The target is Sodium/calcium exchanger regulatory protein 1-like 3, from Pleocyemata.

Target sequence: MVQFNGTYKMEKNENLEALLEVMEVGMIMRKIALMTKPKVEVKVDDDDTWTIITHGLRRTVTWKFSLGEEKEFTSLDGNKFKASFTLEGDKLIRHNNGGNEAQLDFVREFTDYGIIQHITHRPTGTKCTRTFKRV

Starting nanobody, numbered sequentially along the chain: QVKLQESGGGLVQPGGSLRLSCASSVPFFHSFIFGWYRQAPGKQRELVAGIGDEENTHYADSVKGRFTISRDDAKNTVFLQMNSLTTEDTAVYYCNAFFLDADGIYQYWGQGTQVTVSS

Predicted complex (target, then binder):
């Protein structure tokens, strides 16, 4: 079983260009956005309560939850969304319904190296990964 | 709901100027990257200008030197100053807000404002 607790830093993206292209994100916008390297902290308490702290460019958000619990969260863009999380092996799966025009699926896979964030654009099936290194 | 509302479009003669505004209700306005896109009749929508912070601006080759994107974070508003307009600039202009971070990918569009350059 891999260690979930830790601090993880954005290292690399794979096929992100293709995913952003199907989302109609212009090349100039992609160039500006990819200058950031966010950091994520993960803590799982003894009672299996998860805390995920995301340090964005200008703002930090904290998500705190138990697996299977539907809760309201604030994303780094400041909007609120409802989701629940399940753990399947070493993969933390976000289950959210409706609301977001982008219609993306997110899975965070924990490895010895770090986190592989798998993103799928539902309408097209386009997939990318964002790799975070354990620091 | 996040809303972007464009204004300032209209009819203008070749060589004229217009200033487009985009009022934004995105939470955390300063974290977003903003862009102006345009769609001419029968064409695909294209990005013409993007702005991260005040010093991080980029333009399509077709509008460089004529268009200026700016933002006023105190008023949650993005602007596009368009000078030396030609008939090739006739299009619906859309404001776009984009944010890429560790927790997700976020994009919002306005409804567009018509710019018509005609004698």
């Amino acid at each position: 079983m891999v260690q979930f607790n830790g601090t993880y830093k954005m290292e690399k993206n794979e096929n992100l260009e293709a995913l952003l292209e199907v989302m109609e994100v212009g090349m100039i916008m992609r160039k500006i956005a990819l200058m950031t390297k966010p950091k994520v902290e993960v803590k799982v308490d003894d009672d299996d309560t998860w805390t995920i702290i995301t340090h964005g460019l200008r703002r930090t958000v904290t998500w705190k939850f138990s697996l299977g619990e539907e809760k309201e969260f604030t994303s780094l863009d400041g909007n609120k969304f409802k989701a629940s999380f399940t753990l399947e092996g070493d993969k933390l799966i976000r289950h959210n319904n409706g609301g977001n025009e982008a219609q993306l699926d997110f899975v965070r896979e924990f490895t010895d190296y770090g986190i592989i964030q798998h993103i799928t654009h539902r309408p097209t099936g386009t997939k990318c990964t964002r790799t975070f290194k354990r620091v | 709901q996040v809303k972007l509302q464009e204004s300032g479009g209209g009819l203008v003669q070749p060589g004229g100027s217009l200033r487009l505004s985009c009022a934004s209700s995105v939470p955390f306005f300063h974290s977003f990257i903003f862009g102006w896109y345009r769609q001419a009749p029968g064409k695909q929508r294209e990005l013409v200008a993007g702005i991260g912070d005040e010093e991080n601006t980029h333009y399509a080759d077709s509008v460089k030197g004529r268009f200026t994107i700016s933002r006023d974070d105190a008023k949650n508003t993005v602007f596009l100053q368009m000078n030396s307009l030609t008939t090739e600039d006739t299009a619906v202009y859309y404001c776009n807000a984009f944010f890429l971070d560790a927790d997700g990918i976020y994009q919002y569009w306005g409804q567009g404002t018509q710019v018509t350059v005609s004698s």

Every structure and every change in binding described here comes from computation, and none has been measured.

## Step 1: I51L

We begin in CDR2 with I51L, and the modelled interaction stays about the same. The binder's isoleucine only grazes target I32, and leucine does likewise. Reshaping a hydrophobic side chain at the margin of the interface seems to matter little, so we keep the starting design.

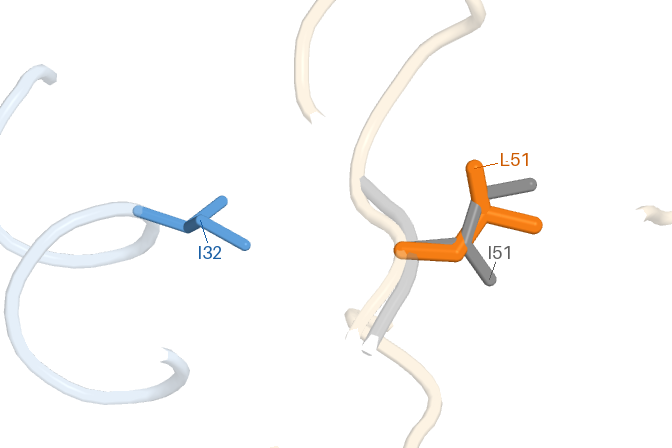
I51L beside target I32, with the old side chain in gray, the new one in orange and target residues in blue. Throughout, dashed lines are the polar contacts of just the one model drawn; the text goes by what most predictions agree on, which may be fewer bonds.

## Step 2: N96L

N96L, at the base of CDR3, is predicted to destabilize the complex. The asparagine brushes target M29, while the leucine brushes V25 instead. Elsewhere, binder L47 loses contact with target G26, and binder I105 with target L20. The leucine may be nudging its neighbors out of position while adding little itself. We keep N96.

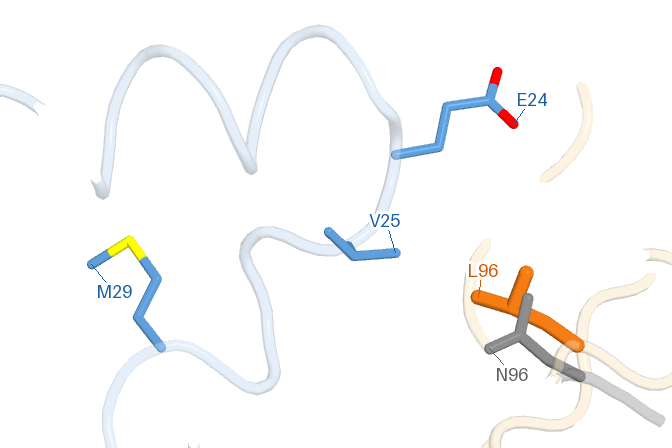
N96L with target E24, V25 and M29.

## Step 3: F98G

With F98G in CDR3, the modelled interaction gets much weaker. The phenylalanine rests on a hydrophobic patch of the target's helical region, made of L20, V25, M29 and A33. With glycine, the binder cannot be placed reliably, so we have no new contacts to inspect. Removing the ring probably leaves that patch uncovered and loosens the loop. F98 stays.

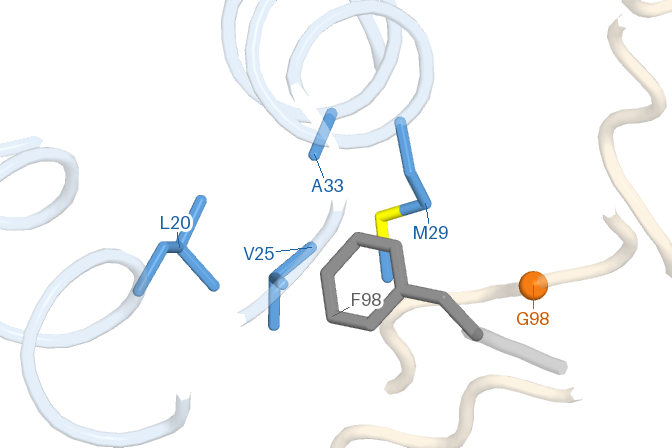
F98G with target L20, V25, M29 and A33.

## Step 4: Y106F

Further along CDR3, Y106F performs about as well as the starting design in silico. Either ring lies against target S75 and D77, which suggests that the tyrosine's hydroxyl contributes little. Binder D103 picks up a hydrogen bond to target T54, without a noticeable benefit overall. The change is not carried forward.

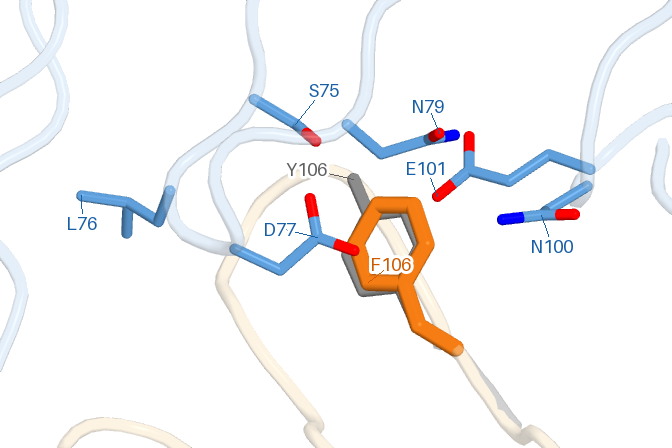
Y106F with target S75, L76, D77 and N79.

## Step 5: F99L/D103Y

Now two CDR3 changes come together, F99L/D103Y, and the predicted stability of the complex hardly moves. At binder position 99, leucine keeps the contact with target L76 but loses D77. At 103, the aspartate touches target W63 and L76, and forms hydrogen bonds to the backbone of L76 and, through its own backbone, to R94. Tyrosine gives up those bonds and lies against T54 and W63.

Both changes could be harmless, or one could offset the other. We take neither.

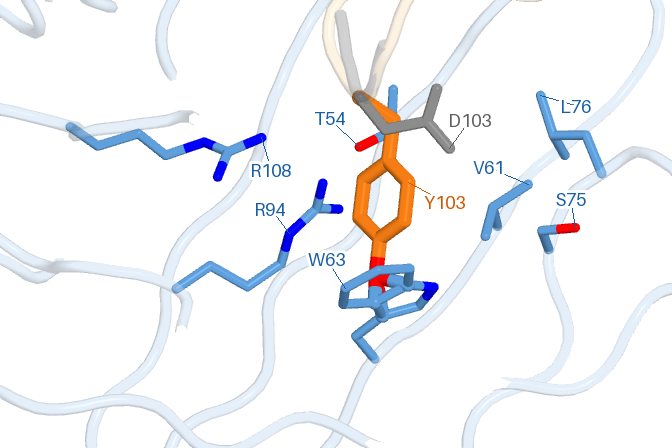
D103Y with target T54, W63, L76 and R94.

## Step 6: F28W/H30E

In CDR1, F28W/H30E is predicted to stabilize the complex. The binder's F28 touches target R59, D77 and G78, and the larger tryptophan keeps these while reaching V61, T74 and L76. At position 30, glutamate retains the histidine's contact with target R58 and adds a salt bridge to R59.

A broader ring covers more surface, and a negative charge suits a loop with adjacent arginines. Either could account for the gain, and we cannot divide the credit. Both are carried into the best design so far.

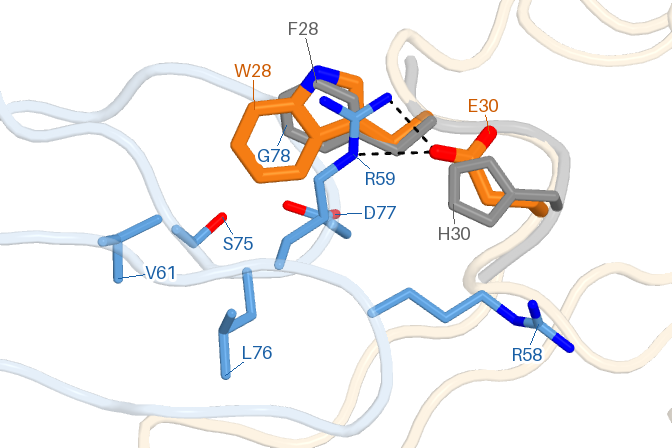
F28W/H30E with target R58, R59, V61, L76, D77 and G78.

## Step 7: D103S/Y106F

D103S/Y106F leaves the modelled interaction essentially unchanged. The binder's serine still touches target W63 and keeps the backbone hydrogen bond to R94, but loses the aspartate's contact with S75 and its bond to the backbone of L76. F106 lies against target S75 and D77 as before.

Since Y106F alone was neutral, the aspartate's side-chain hydrogen bond appears dispensable. With nothing gained, we keep D103 and Y106.

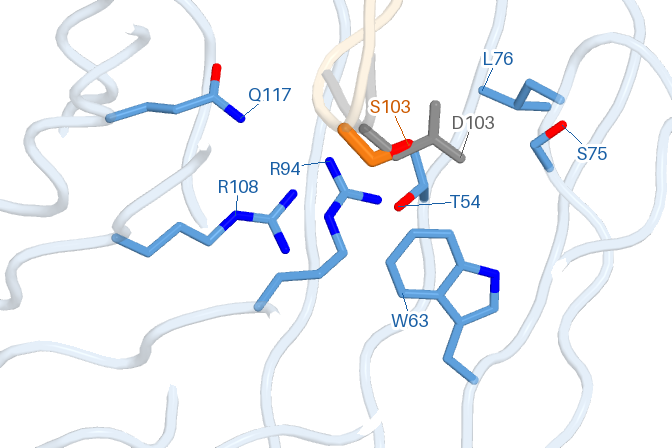
D103S with target W63, S75, L76 and R94.

## Step 8: Q107R

Q107R, also in CDR3, underperforms the best design so far by a wide margin in silico. The binder's glutamine forms a hydrogen bond to the backbone of target M23. Arginine keeps that bond and even adds packing against M23, so the contacts do not explain the loss. Its length or charge may be hard to accommodate at the end of this helix, but that is conjecture. We retain Q107.

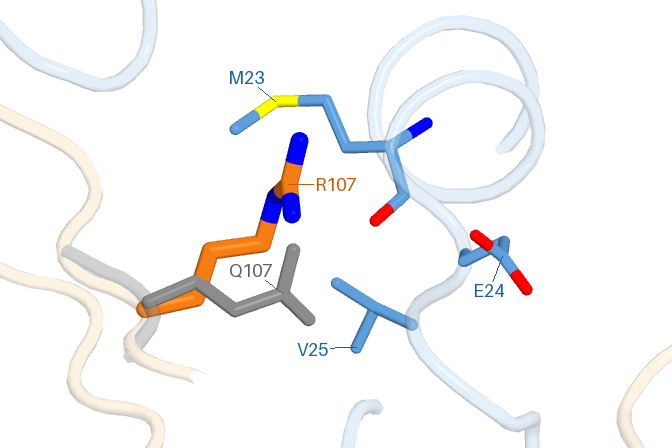
Q107R with target M23, E24 and V25.

## Step 9: D101S

When we make D101S in CDR3, the modelled interaction gets stronger. Both aspartate and serine touch target L76, and both use their backbone to form a hydrogen bond with target R130.

The contacts alone therefore offer no reason for the gain. One plausible reading is that a charged side chain is costly against hydrophobic L76, with the target's acidic D77 nearby, and a small neutral one avoids that cost. S101 joins the best design so far.

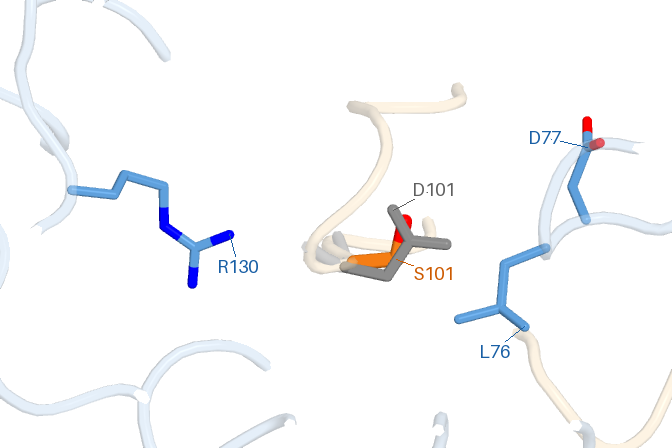
D101S with target L76, D77 and R130.

## Step 10: I51L/D103F

The pair I51L/D103F is predicted to destabilize the complex severely. Binder L51 again just grazes target I32. F103 keeps the contact with target W63 and the backbone bond to R94, loses L76, and reaches V40, I52 and R108. Meanwhile, the binder's framework residue W109 comes away from target E24.

I51L was neutral earlier, so suspicion falls on D103F, though it is not tested alone. Bulk cannot be the whole explanation, because the design with tyrosine here held its ground. Perhaps phenylalanine settles differently and shifts the binder. We discard both changes.

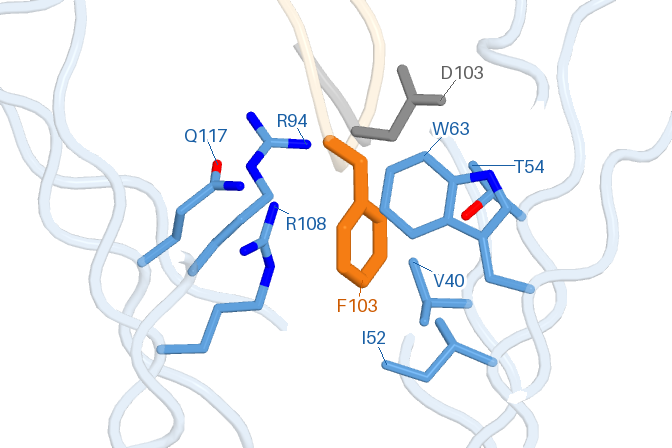
D103F with target V40, I52, W63, R94 and R108.

## Step 11: F99L

On its own, F99L outperforms the best design so far in silico. Leucine touches target L76 and D77, just as phenylalanine did, so any advantage is subtler than a new contact. A smaller aliphatic side chain may simply fit this loop better.

In step 5, the same change brought no net gain alongside D103Y. The tyrosine may have masked a benefit, although the rest of the binder has also changed since then. We carry L99 forward.

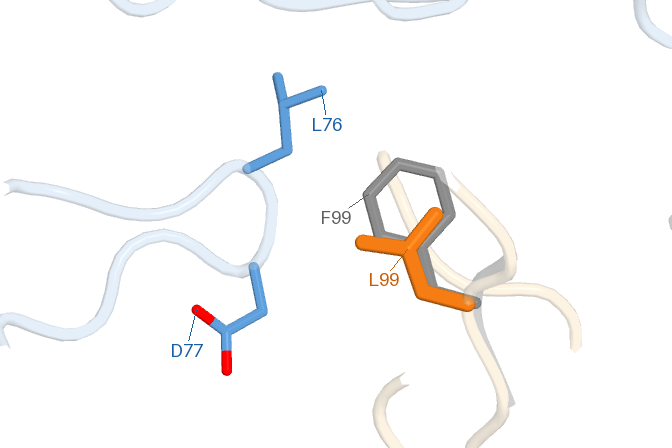
F99L with target L76 and D77.

## Step 12: F32Y

Back in CDR1, F32Y is predicted to leave the complex about as stable as before. The binder's ring still sits against target D77, and the tyrosine adds a hydrogen bond to that residue's backbone. Such a bond replaces bonds to water, which may be why it earns so little. We stay with F32.

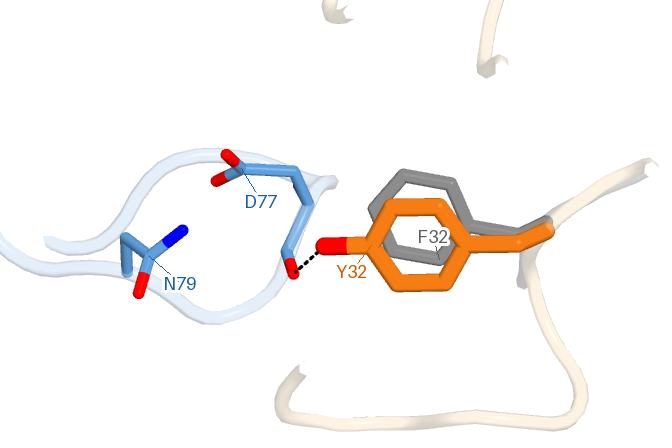
F32Y with target D77 and N79.

## Step 13: Y106D

The modelled interaction gets far weaker with Y106D. The binder's tyrosine lies against target S75 and D77, whereas aspartate loses S75 and puts a negative charge close to that of D77. Binder W28 gains a backbone-to-backbone hydrogen bond with D77, which is not enough to compensate.

Phenylalanine was tolerated here, so the likely causes are charge repulsion and the missing ring. Y106 remains.

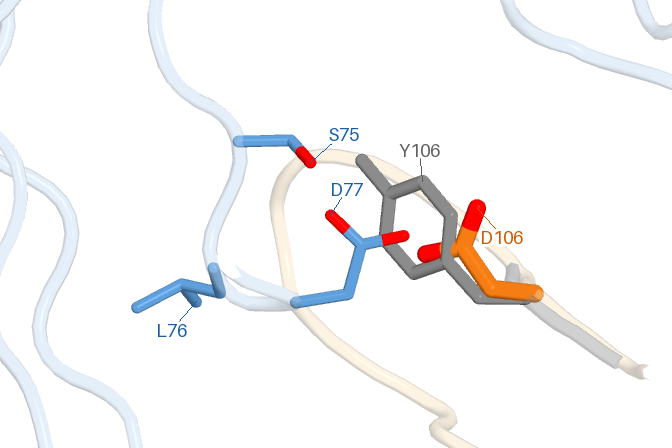
Y106D with target S75, L76 and D77.

## Step 14: H58G/S101A

H58G/S101A, spanning CDR2 and CDR3, is predicted to stabilize the complex. The binder's H58 rests on target I28 and I32, while glycine leaves only a faint contact with I28. At 101, alanine preserves the contact with target L76 and the backbone hydrogen bond to R130.

No added contact explains this result. Alanine would continue the move toward a less polar side chain beside L76, and removing histidine might relieve an awkward fit against the helix. Neither change is tested alone, and both enter the best design so far.

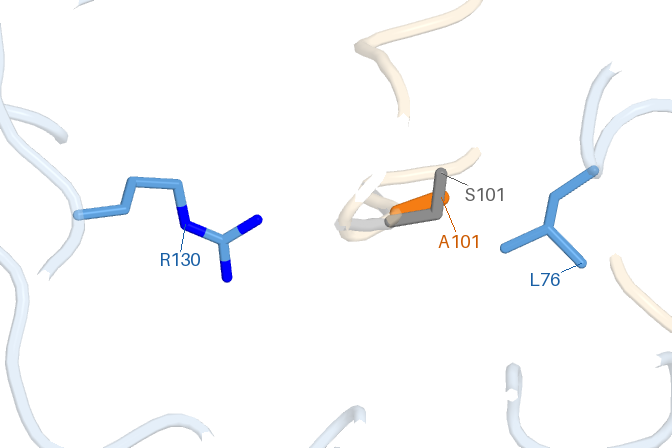
S101A with target L76 and R130.

## Step 15: Y108F

At the end of CDR3, Y108F makes no appreciable difference in silico. The binder's tyrosine forms hydrogen bonds with target D77 and N79, and phenylalanine merely skims those residues. As at position 32, a hydroxyl's bonds in this region seem to be worth little overall. We keep Y108.

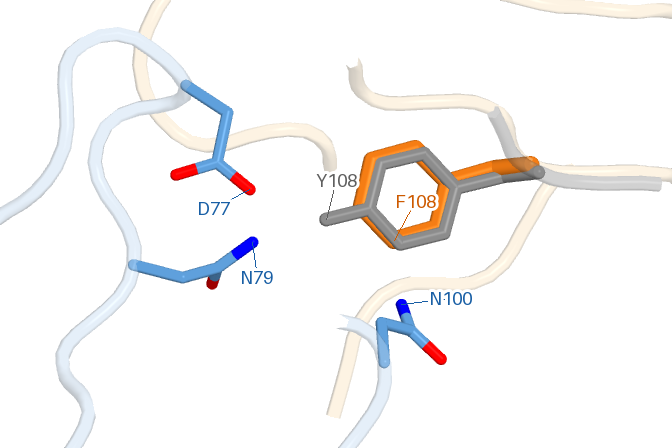
Y108F with target D77 and N79.

## Step 16: Y106F

We return to Y106F in the updated binder, and the modelled interaction is again about level. Both rings contact target S75 and D77. Taken with the aspartate result, this suggests that the position needs its neutral ring much more than its hydroxyl. The tyrosine stays in place.

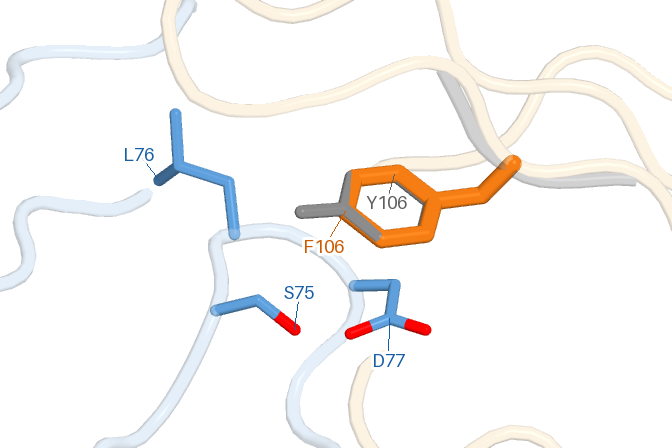
Y106F with target S75, L76 and D77.

## Step 17: D53Y

D53Y, in CDR2, neither outperforms nor underperforms the best design so far in silico. The binder's aspartate has only a glancing contact with target R58, and tyrosine leans on target L57 instead. This looks like an even trade at the edge of the interface, and we leave it out.

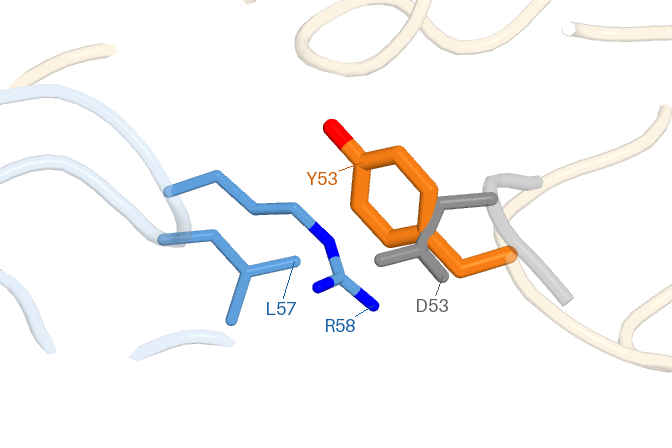
D53Y with target L57 and R58.

## What the target wants

The best design overall is the one from step 14, carrying F28W/H30E/H58G/F99L/D101A. It is predicted to bind far more strongly than the starting nanobody, and its interface is modelled with confidence.

Final sequence: QVKLQESGGGLVQPGGSLRLSCASSVPWFESFIFGWYRQAPGKQRELVAGIGDEENTGYADSVKGRFTISRDDAKNTVFLQMNSLTTEDTAVYYCNAFLLAADGIYQYWGQGTQVTVSS

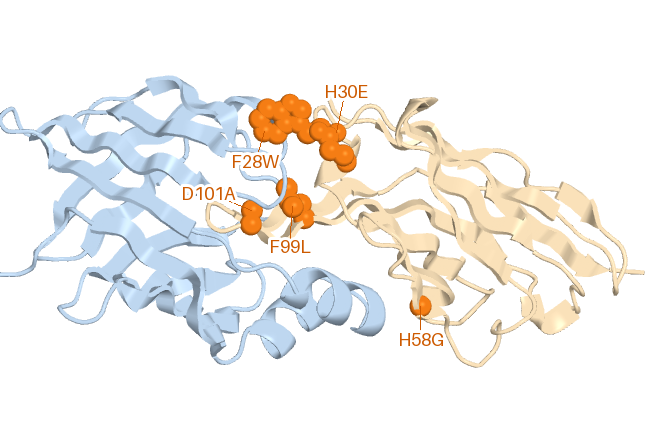
The whole final complex, with the target in pale blue, the binder in pale orange and the side chains that differ from the start as orange spheres.

The predictions favor hydrophobic cover for the target's helical region, notably from binder F98 over L20, V25, M29 and A33. Binder I33, L47, L100 and I105 also pack in this region, while framework Y37, R45 and W109 meet the target loop around E24. These supporting positions were never varied, so their preferences are untested.

Around target L76 and D77, the predictions favor neutral side chains on the binder: leucine at 99, a small residue such as serine or alanine at 101, and an aromatic ring at 106. Backbone hydrogen bonds from binder 101, 102 and 103 reach target R130, R108, Q117 and R94, and probably help seat CDR3. In CDR1, the favored pairing is tryptophan at 28 with glutamate at 30, which forms a salt bridge to target R59. Glycine at binder 58 is favored only as tested, together with A101.

The predictions argue against stripping the ring from binder position 98, placing an acid at 106 beside target D77, or substituting leucine at 96 or arginine at 107. Phenylalanine at 103 is also suspect, although designs with serine or tyrosine there hold level. Adding or removing a hydroxyl at 32, 106 or 108 makes little predicted difference, so an extra hydrogen bond is, by itself, a poor guide to a better design against this target.